Tuning an antibody Fv against the UPF0102 protein DCW33_04365

The surface this antibody covered on DCW33_04365, a UPF0102 protein from Pseudomonadota, centered on a helical stretch rich in aromatic residues, flanked by a strand and polar loops. All structures and effects here were computed rather than measured, with each effect judged by comparing predicted interfaces.

Target sequence: MSQQQLVGQIGEWACVSYFVLVHHYHLIDKNYRCRAGEVDCIFSAQQTIIFTEVKTRTSGTYEHATASVDISKRKRILRTAEWFLQQYPFYGNRSTRFDVVVIMLNNLSIHWISDAFGDDTACHR

Starting Fv: VH: QVQLKESGPGLVAPSQSLSITCTVSGLDVSKIAMNWVRQPPGKGLEWLGMITSQDFEIYNSTLKSRLSISKDNSKSQIFLKMNSLQTIDDARYYCVRFAVGANSPAYWGQGTLVTVSA VL: QAVVTQESALTTSPGETVTLTCRSSTGIVANIHEVNWVQEKPDHLFTGLIGATNNRIPGVPARFSGSLIGDKAALTITGAQTEDEAIYFCALSAPRNIVFGGGTKLTVL

Here is the predicted structure of the unmutated complex.
């Protein structure tokens, strides 16, 4: 396992711990993959399914641009979410949300952007 | 007061088609997913498929070629159509709203018995 | 296609704790399967008990709880009562399918 892979895994587990222990979300799956793409973490909160992109940093300071996700990646996450909902019938009538979490390992901080993209990026579908 | 009530033909000849109607009261069918489930006599439960609030349909992969689910929001009705019935399709047929998360209620109809006989 | 296996029958007594299990032939039962538990009583009366693995459906008595234990989903009845005598089904969300277990007949003597 590369050092970069280990850093990413630490960030993802930090995100899971934060959402589960602090916000009482339920982890549905971690590192979900299908032919449409992949999503780092999937949670449920009440009737909402939350697809989460986790970014992990080991240096620097947090700025708003750190949480940005490029258009190509957003489309892959949206397609992966659509595939997930079509594959698992119990999720078929749930609302969805797309979050970004930035984990700064250098200062042990968590920056959560709720509803970071979704309806705005999907309104042209 | 939520009620799910199935209405079907009772008897169906082999190779014919089945149509069952689920009439829903107390819920807005345009905003929920509805499922069809059957129970053969003396046996367990089998999920047939669902229709979502956005009219996407998902079917049991082993039965999908014979099934069609639709709805009429203005009549609060969900429909099941099944083709090419055989005696293995003898069952009580239910419309069901499964719980879909925290604080979500679940509802089952009383079911309608369908018998396939020559 | 997945096969979901439950105990065919269990016997308990009033006041006792009993645990019913739900196993999948394809592997570990996990949160992604969003296990549901359903009770069947005579005649053909179905009541949902648990959704999303561990969420008690509104109106269901607090003695019913859902969990994941090892590779299986579990329904636990803490302080069983005579009216709990019934058949219990689990259901798993799987790719393009909902798979029911065969059901557990619970007898309360």
């Amino acid at each position: 396992m590369s050092q970069q892979q280990l850093v990413g895994q630490i960030g993802e587990w930090a995100c899971v711990s934060y959402f589960v222990l602090v916000h009482h979300y339920h982890l549905i799956d971690k590192n979900y993959r299908c032919r449409a793409g992949e999503v780092d973490c999937i949670f449920s909160a009440q009737q909402t399914i939350i697809f989460t992109e986790v970014k992990t940093r080991t240096s620097g300071t947090y700025e708003h641009a750190t949480a940005s996700v490029d258009i190509s990646k957003r489309k892959r996450i949206l397609r992966t979410a659509e595939w997930f909902l079509q594959q698992y019938p119990f999720y078929g009538n749930r609302s969805t949300r797309f979050d970004v979490v930035v984990i700064m390992l250098n200062n042990l901080s968590i920056h959560w952007i709720s509803d970071a993209f979704g309806d705005d990026t999907a309104c042209h579908r | 007061q939520v009620q799910l009530k199935e209405s079907g033909p009772g008897l169906v000849a082999p190779s014919q088609s089945l149509s069952i109607t689920c009439t829903v009261s107390g819920l807005d069918v345009s905003k929920i997913a509805m499922n069809w489930v059957r129970q053969p006599p003396g046996k367990g439960l089998e999920w047939l498929g669902m229709i979502t609030s956005q009219d996407f349909e998902i079917y049991n992969s082993t039965l999908k070629s014979r099934l069609s689910i639709s709805k009429d929001n203005s009549k609060s009705q969900i429909f099941l159509k099944m083709n090419s019935l055989q005696t293995i399709d003898d069952a009580r047929y239910y419309c069901v709203r499964f719980a879909v998360g925290a604080n979500s209620p679940a509802y089952w109809g009383q079911g309608t018995l369908v018998t396939v006989s020559a | 296609q997945a096969v979901v296996t439950q105990e065919s029958a269990l016997t308990t007594s009033p006041g006792e704790t009993v645990t019913l299990t739900c196993r999948s032939s394809t592997g570990i039962v996990a949160n992604i399967h969003e296990v549901n538990w359903v009770q069947e009583k005579p005649d053909h009366l179905f009541t949902g008990l648990i959704g999303a693995t561990n969420n008690r459906i509104p109106g269901v008595p607090a003695r019913f709880s859902g969990s994941l234990i090892g590779d299986k989903a579990a329904l636990t009845i803490t302080g069983a009562q005579t009216e709990d005598e019934a058949i219990y089904f689990c259901a798993l969300s799987a790719p393009r399918n909902i798979v029911f277990g065969g059901g557990t007949k619970l007898t309360v003597l």

Binder residues carry H: for the heavy chain or L: for the light chain, and target residues have no prefix. Numbering is sequential along each chain, without an antibody numbering scheme.

The first round tried H:p.Ser53Pro in CDR-H2, where the serine hydrogen-bonded to Asn93. It was computed to be neutral relative to the starting design. Proline only grazed Gly92 and Asn93, while H:Phe56 gained contact with Gln86. The serine's bond was perhaps dispensable, or its loss was offset.

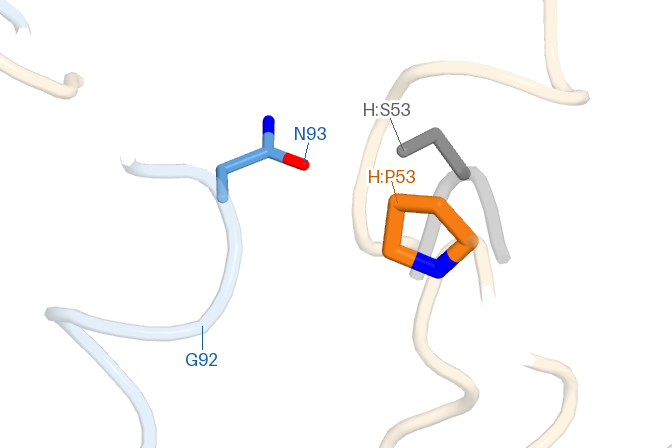
H:p.Ser53Pro beside Gly92 and Asn93, with the old side chain gray, the new one orange and target residues blue. These views use one predicted model apiece and draw its polar contacts as dashes; the description keeps to bonds found in a majority of the models.

Round two made L:p.Ala94Leu in CDR-L3, at an alanine that lightly touched Gln87, Tyr88 and Pro89. This was expected neither to help nor to hurt. Leucine met the same residues just as faintly, suggesting that its extra bulk found no pocket to fill.

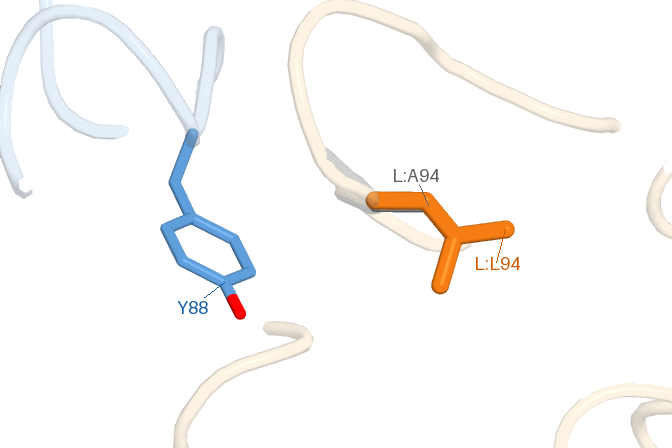
L:p.Ala94Leu next to Tyr88.

Round three combined H:p.Ser53His/L:p.Asn31Trp. The serine bonded to Asn93, while the CDR-L1 asparagine hydrogen-bonded to the Leu27 backbone, rested against Ile28 and bonded to Tyr91 through its own backbone. The pair was computed to be strongly unfavorable. No reliable pose emerged, so contacts could not explain the result, and neither substitution could be blamed individually.

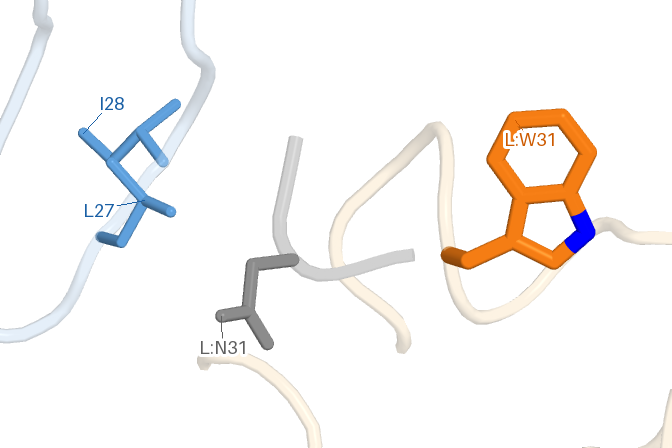
L:p.Asn31Trp overlaid on the earlier pose, near Leu27 and Ile28.

In round four, L:p.Asn31Leu changed only that asparagine, the partner of Leu27, Ile28 and Tyr91. It was expected to hurt badly, and the Fv could not be placed with confidence. Leucine is similar in size but has no hydrogen-bonding side chain. It may have given up the Leu27 bond without supplying anything in return.

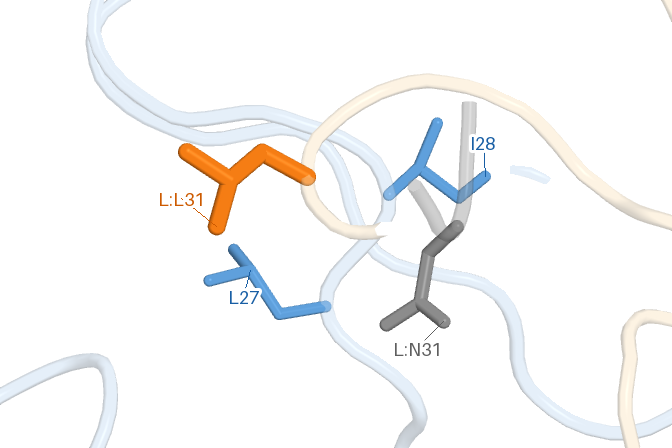
L:p.Asn31Leu overlaid on the earlier pose, near Leu27 and Ile28.

Round five tested H:p.Ser53Gly/L:p.Asn55Glu, replacing the serine bonded to Asn93 and a CDR-L2 asparagine with no persistent target contact. The computed effect was negligible. Neither new residue engaged the target consistently, though H:Phe56 again reached Gln86. The serine's bond once more looked expendable in this pose.

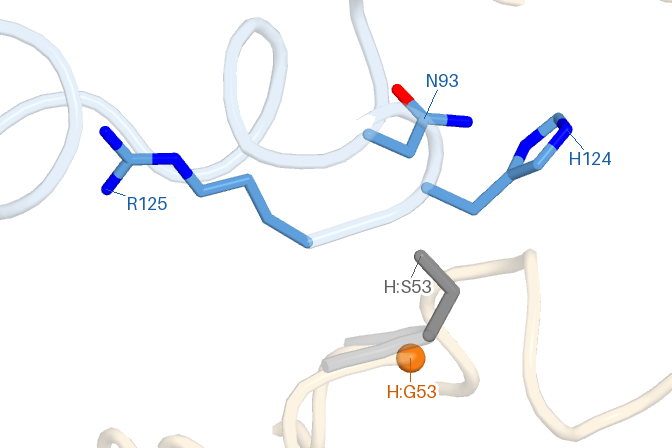
H:p.Ser53Gly with Asn93, His124 and Arg125.

Round six brought L:p.Ala94Ser to the alanine that skimmed Gln87, Tyr88 and Pro89. It was computed to be unfavorable. Serine kept those faint contacts and H:Phe56 picked up Arg125, so the contacts offered no clear cause. Since leucine had been tolerated, a hydroxyl without a partner was one possibility.

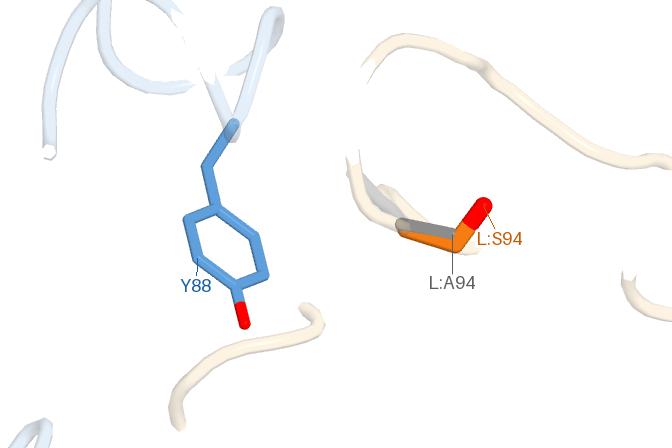
L:p.Ala94Ser next to Tyr88.

Round seven introduced L:p.Asn97Trp at a CDR-L3 residue that only brushed Pro89. This was expected to hurt severely, leaving the starting design as the running best. There was no trustworthy pose to inspect, but the large indole may have disturbed a loop whose neighboring residues contacted Gln87 through Phe90.

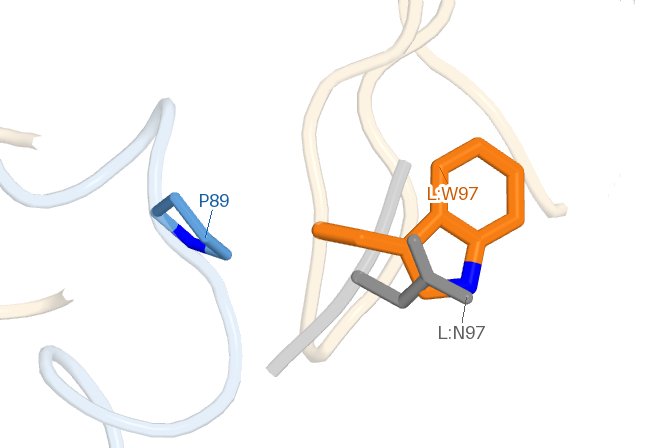
L:p.Asn97Trp overlaid on the earlier pose, beside Pro89.

Round eight paired H:p.Gly101Thr/L:p.Asn31Trp. The CDR-H3 glycine had marginal contact with Gln46 and Arg94, and the asparagine engaged Leu27, Ile28 and Tyr91. The combination was computed to be favorable and became the running best. Threonine lay against Gln47 and Arg94, and tryptophan against His26. Elsewhere, H:Phe56 gained Gln86 and L:Ile32 lost Asp29. The new packing plausibly outweighed the lost bonds, but neither substitution was isolated. The same tryptophan had appeared in round three, so its context apparently mattered.

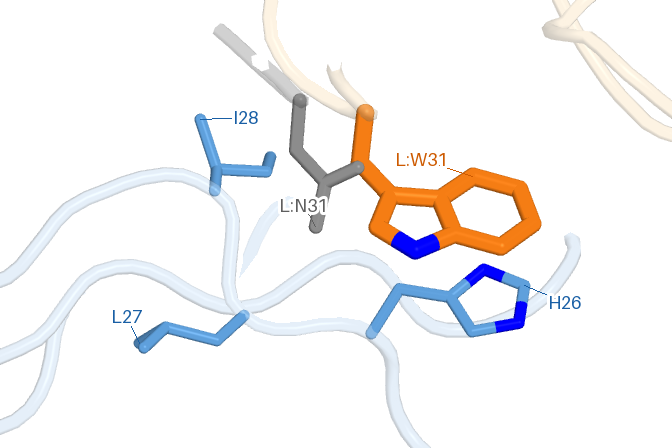
L:p.Asn31Trp with His26, Leu27 and Ile28.

On that background, round nine made H:p.Ser53His, at a serine that by then only grazed Gly92. No appreciable change was expected, and serine stayed. Histidine formed a hydrogen bond to the Gly92 backbone, but such a bond may do little more than replace one to water.

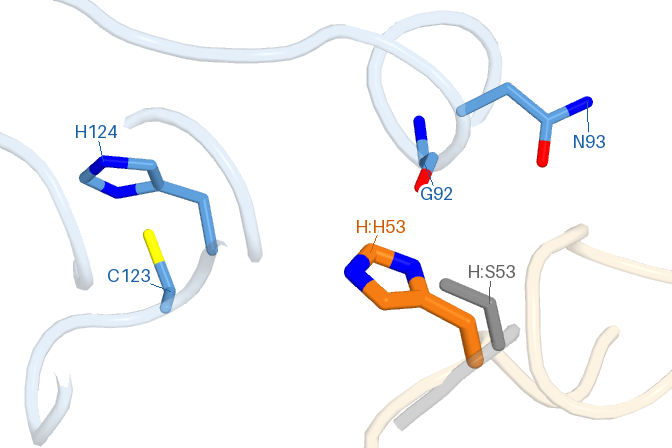
H:p.Ser53His with Gly92, Asn93, Cys123 and His124.

Round ten tried H:p.Val100Lys in CDR-H3, where valine leaned on Arg94. The substitution was computed to be highly unfavorable and gave no dependable pose. Placing a positive charge beside the target's arginine was a likely problem, as was losing compact nonpolar packing.

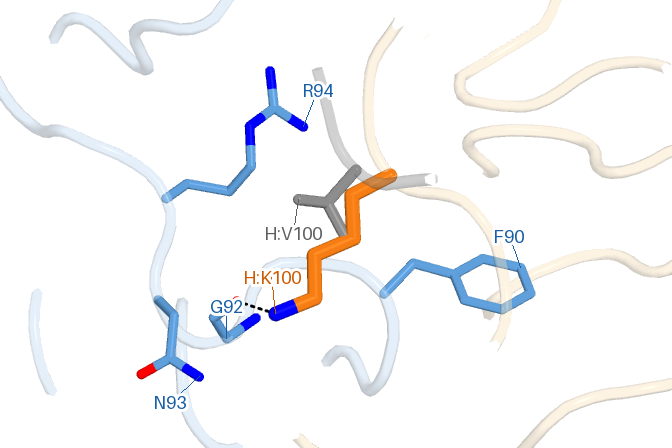
H:p.Val100Lys with Phe90, Gly92, Asn93 and Arg94.

In round eleven, L:p.Pro95Gly replaced a CDR-L3 proline that sat against Tyr88. It was expected to help and was carried forward. Glycine made no lasting contact itself, but L:Arg96 took up contact with Gln86 as H:Phe56 lost it, and H:Gln54 reached Thr96. Removing the rigid ring may have let the loop settle more comfortably against the helical stretch.

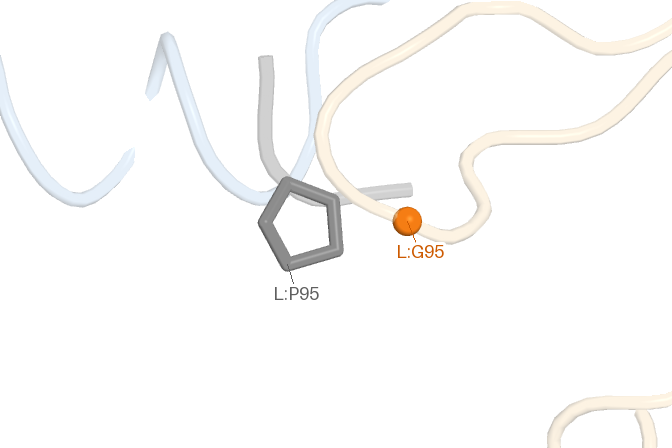
L:p.Pro95Gly, with the previous binder overlaid on the new pose.

Round twelve combined H:p.Phe98Asn/L:p.Ile32Thr. The CDR-H3 phenylalanine packed against Phe90, while the CDR-L1 isoleucine nestled among Ile28, Phe84 and Tyr88 and bonded to Tyr91 through its backbone. Together they were expected to hurt greatly. Asparagine scarcely reached Phe90 and Asn93, and threonine only skimmed Tyr88 and Tyr91. Smaller polar groups probably covered these hydrophobic surfaces poorly, though each one's share of the loss was unknown.

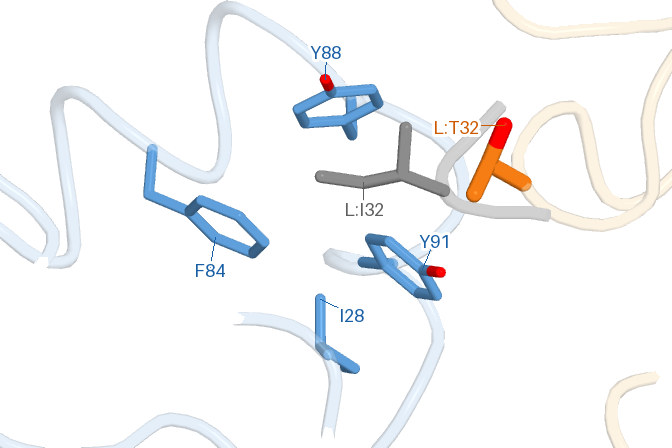
L:p.Ile32Thr with Ile28, Phe84, Tyr88 and Tyr91.

Round thirteen tested L:p.Glu34Leu/L:p.Asn97Glu. The CDR-L1 glutamate formed a salt bridge with Arg94 and lay against Tyr91, whereas the asparagine just brushed Pro89. The computed effect was very unfavorable, and no convincing pose was found. Losing the salt bridge was a reasonable suspect, but both variants that changed L:Asn97 had fared badly, so either site could have contributed.

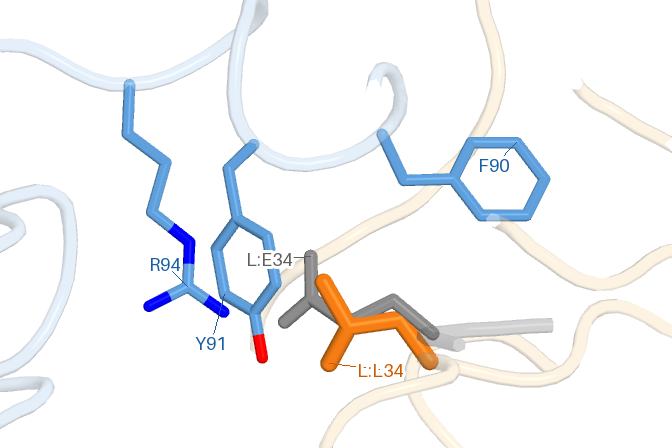
L:p.Glu34Leu with Phe90, Tyr91 and Arg94.

Round fourteen made L:p.Ile32Tyr/L:p.Ile98Ser. The first isoleucine contacted Ile28, Phe84, Tyr88 and Tyr91, and the second, in CDR-L3, covered Pro89 and Phe90. This pair was expected to hurt by a wide margin. Tyrosine retained only Tyr88 and serine only Phe90. Contacts also vanished between H:Gln54 and Thr96, L:Asn36 and Phe90, and L:Arg96 and Gln86. Tyrosine may have been too bulky for its site, serine too small and polar, or both.

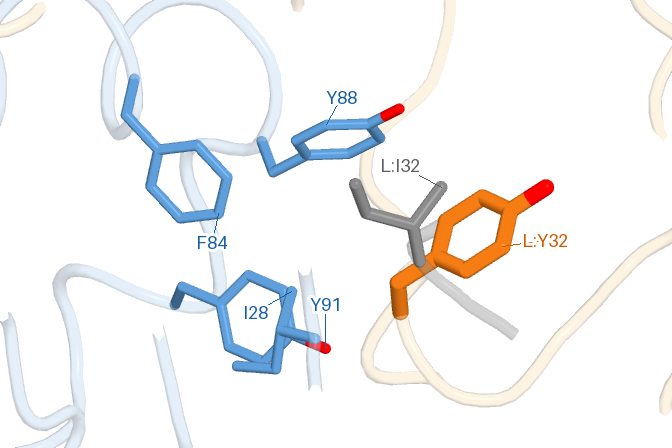
L:p.Ile32Tyr with Ile28, Phe84, Tyr88 and Tyr91.

Round fifteen introduced H:p.Ile58Tyr in CDR-H2, where isoleucine rested on Gln86 and Pro89. It was computed to be favorable and was kept. Tyrosine preserved both contacts, added Gly92 and hydrogen-bonded to the Leu85 backbone. The pose shifted, with H:Ser53 bonding to Asn93 through both side chain and backbone, and H:Phe56 meeting His124. Meanwhile, H:Asn35 lost its bond to Asn93, and H:Met50 and H:Thr52 left Gly92. A broad ring tipped with a hydroxyl seemed to suit this mix of packing surface and accessible backbone, although the shift may also have contributed.

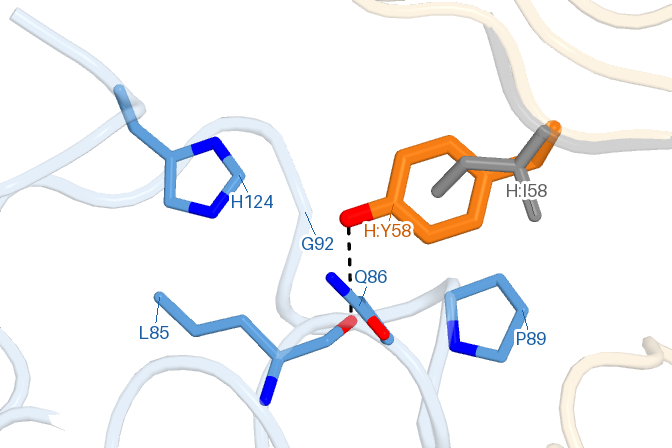
H:p.Ile58Tyr with Leu85, Gln86, Pro89, Gly92 and His124, the previous binder overlaid on the new pose.

The overall best design carried H:p.Ile58Tyr/H:p.Gly101Thr/L:p.Asn31Trp/L:p.Pro95Gly. It was computed to be far more favorable than the start, with a confidently predicted interface.

Final Fv: VH: QVQLKESGPGLVAPSQSLSITCTVSGLDVSKIAMNWVRQPPGKGLEWLGMITSQDFEYYNSTLKSRLSISKDNSKSQIFLKMNSLQTIDDARYYCVRFAVTANSPAYWGQGTLVTVSA VL: QAVVTQESALTTSPGETVTLTCRSSTGIVAWIHEVNWVQEKPDHLFTGLIGATNNRIPGVPARFSGSLIGDKAALTITGAQTEDEAIYFCALSAGRNIVFGGGTKLTVL

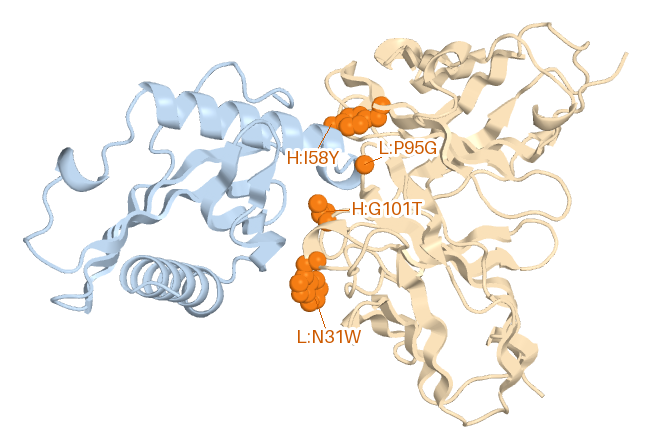
The whole final complex, with the target pale blue, the binder pale orange and side chains that differ from the start as orange spheres.

Overall, the predictions favored hydrophobic cover for the target's aromatic stretch: L:Ile32 against Ile28, Phe84 and Tyr88, L:Ile98 over Pro89 and Phe90, and H:Phe98 on Phe90. Around Arg94, they favored acidic L:Glu34 with compact, uncharged H:Val100 and H:Thr101, the last arriving together with L:Trp31. Apart from H:Val100, these preferences rested on paired substitutions. Single substitutions supported a hydrogen-bonding aromatic at H:58 and a flexible glycine at L:95, whose backbone bonded to that of Gln87 in the final model.

The predictions were largely indifferent to the side chain at H:53, and they disfavored lysine at H:100, leucine at L:31, serine at L:94 and tryptophan at L:97. They also went against combinations that made the hydrophobic contacts polar or removed the acidic partner of Arg94.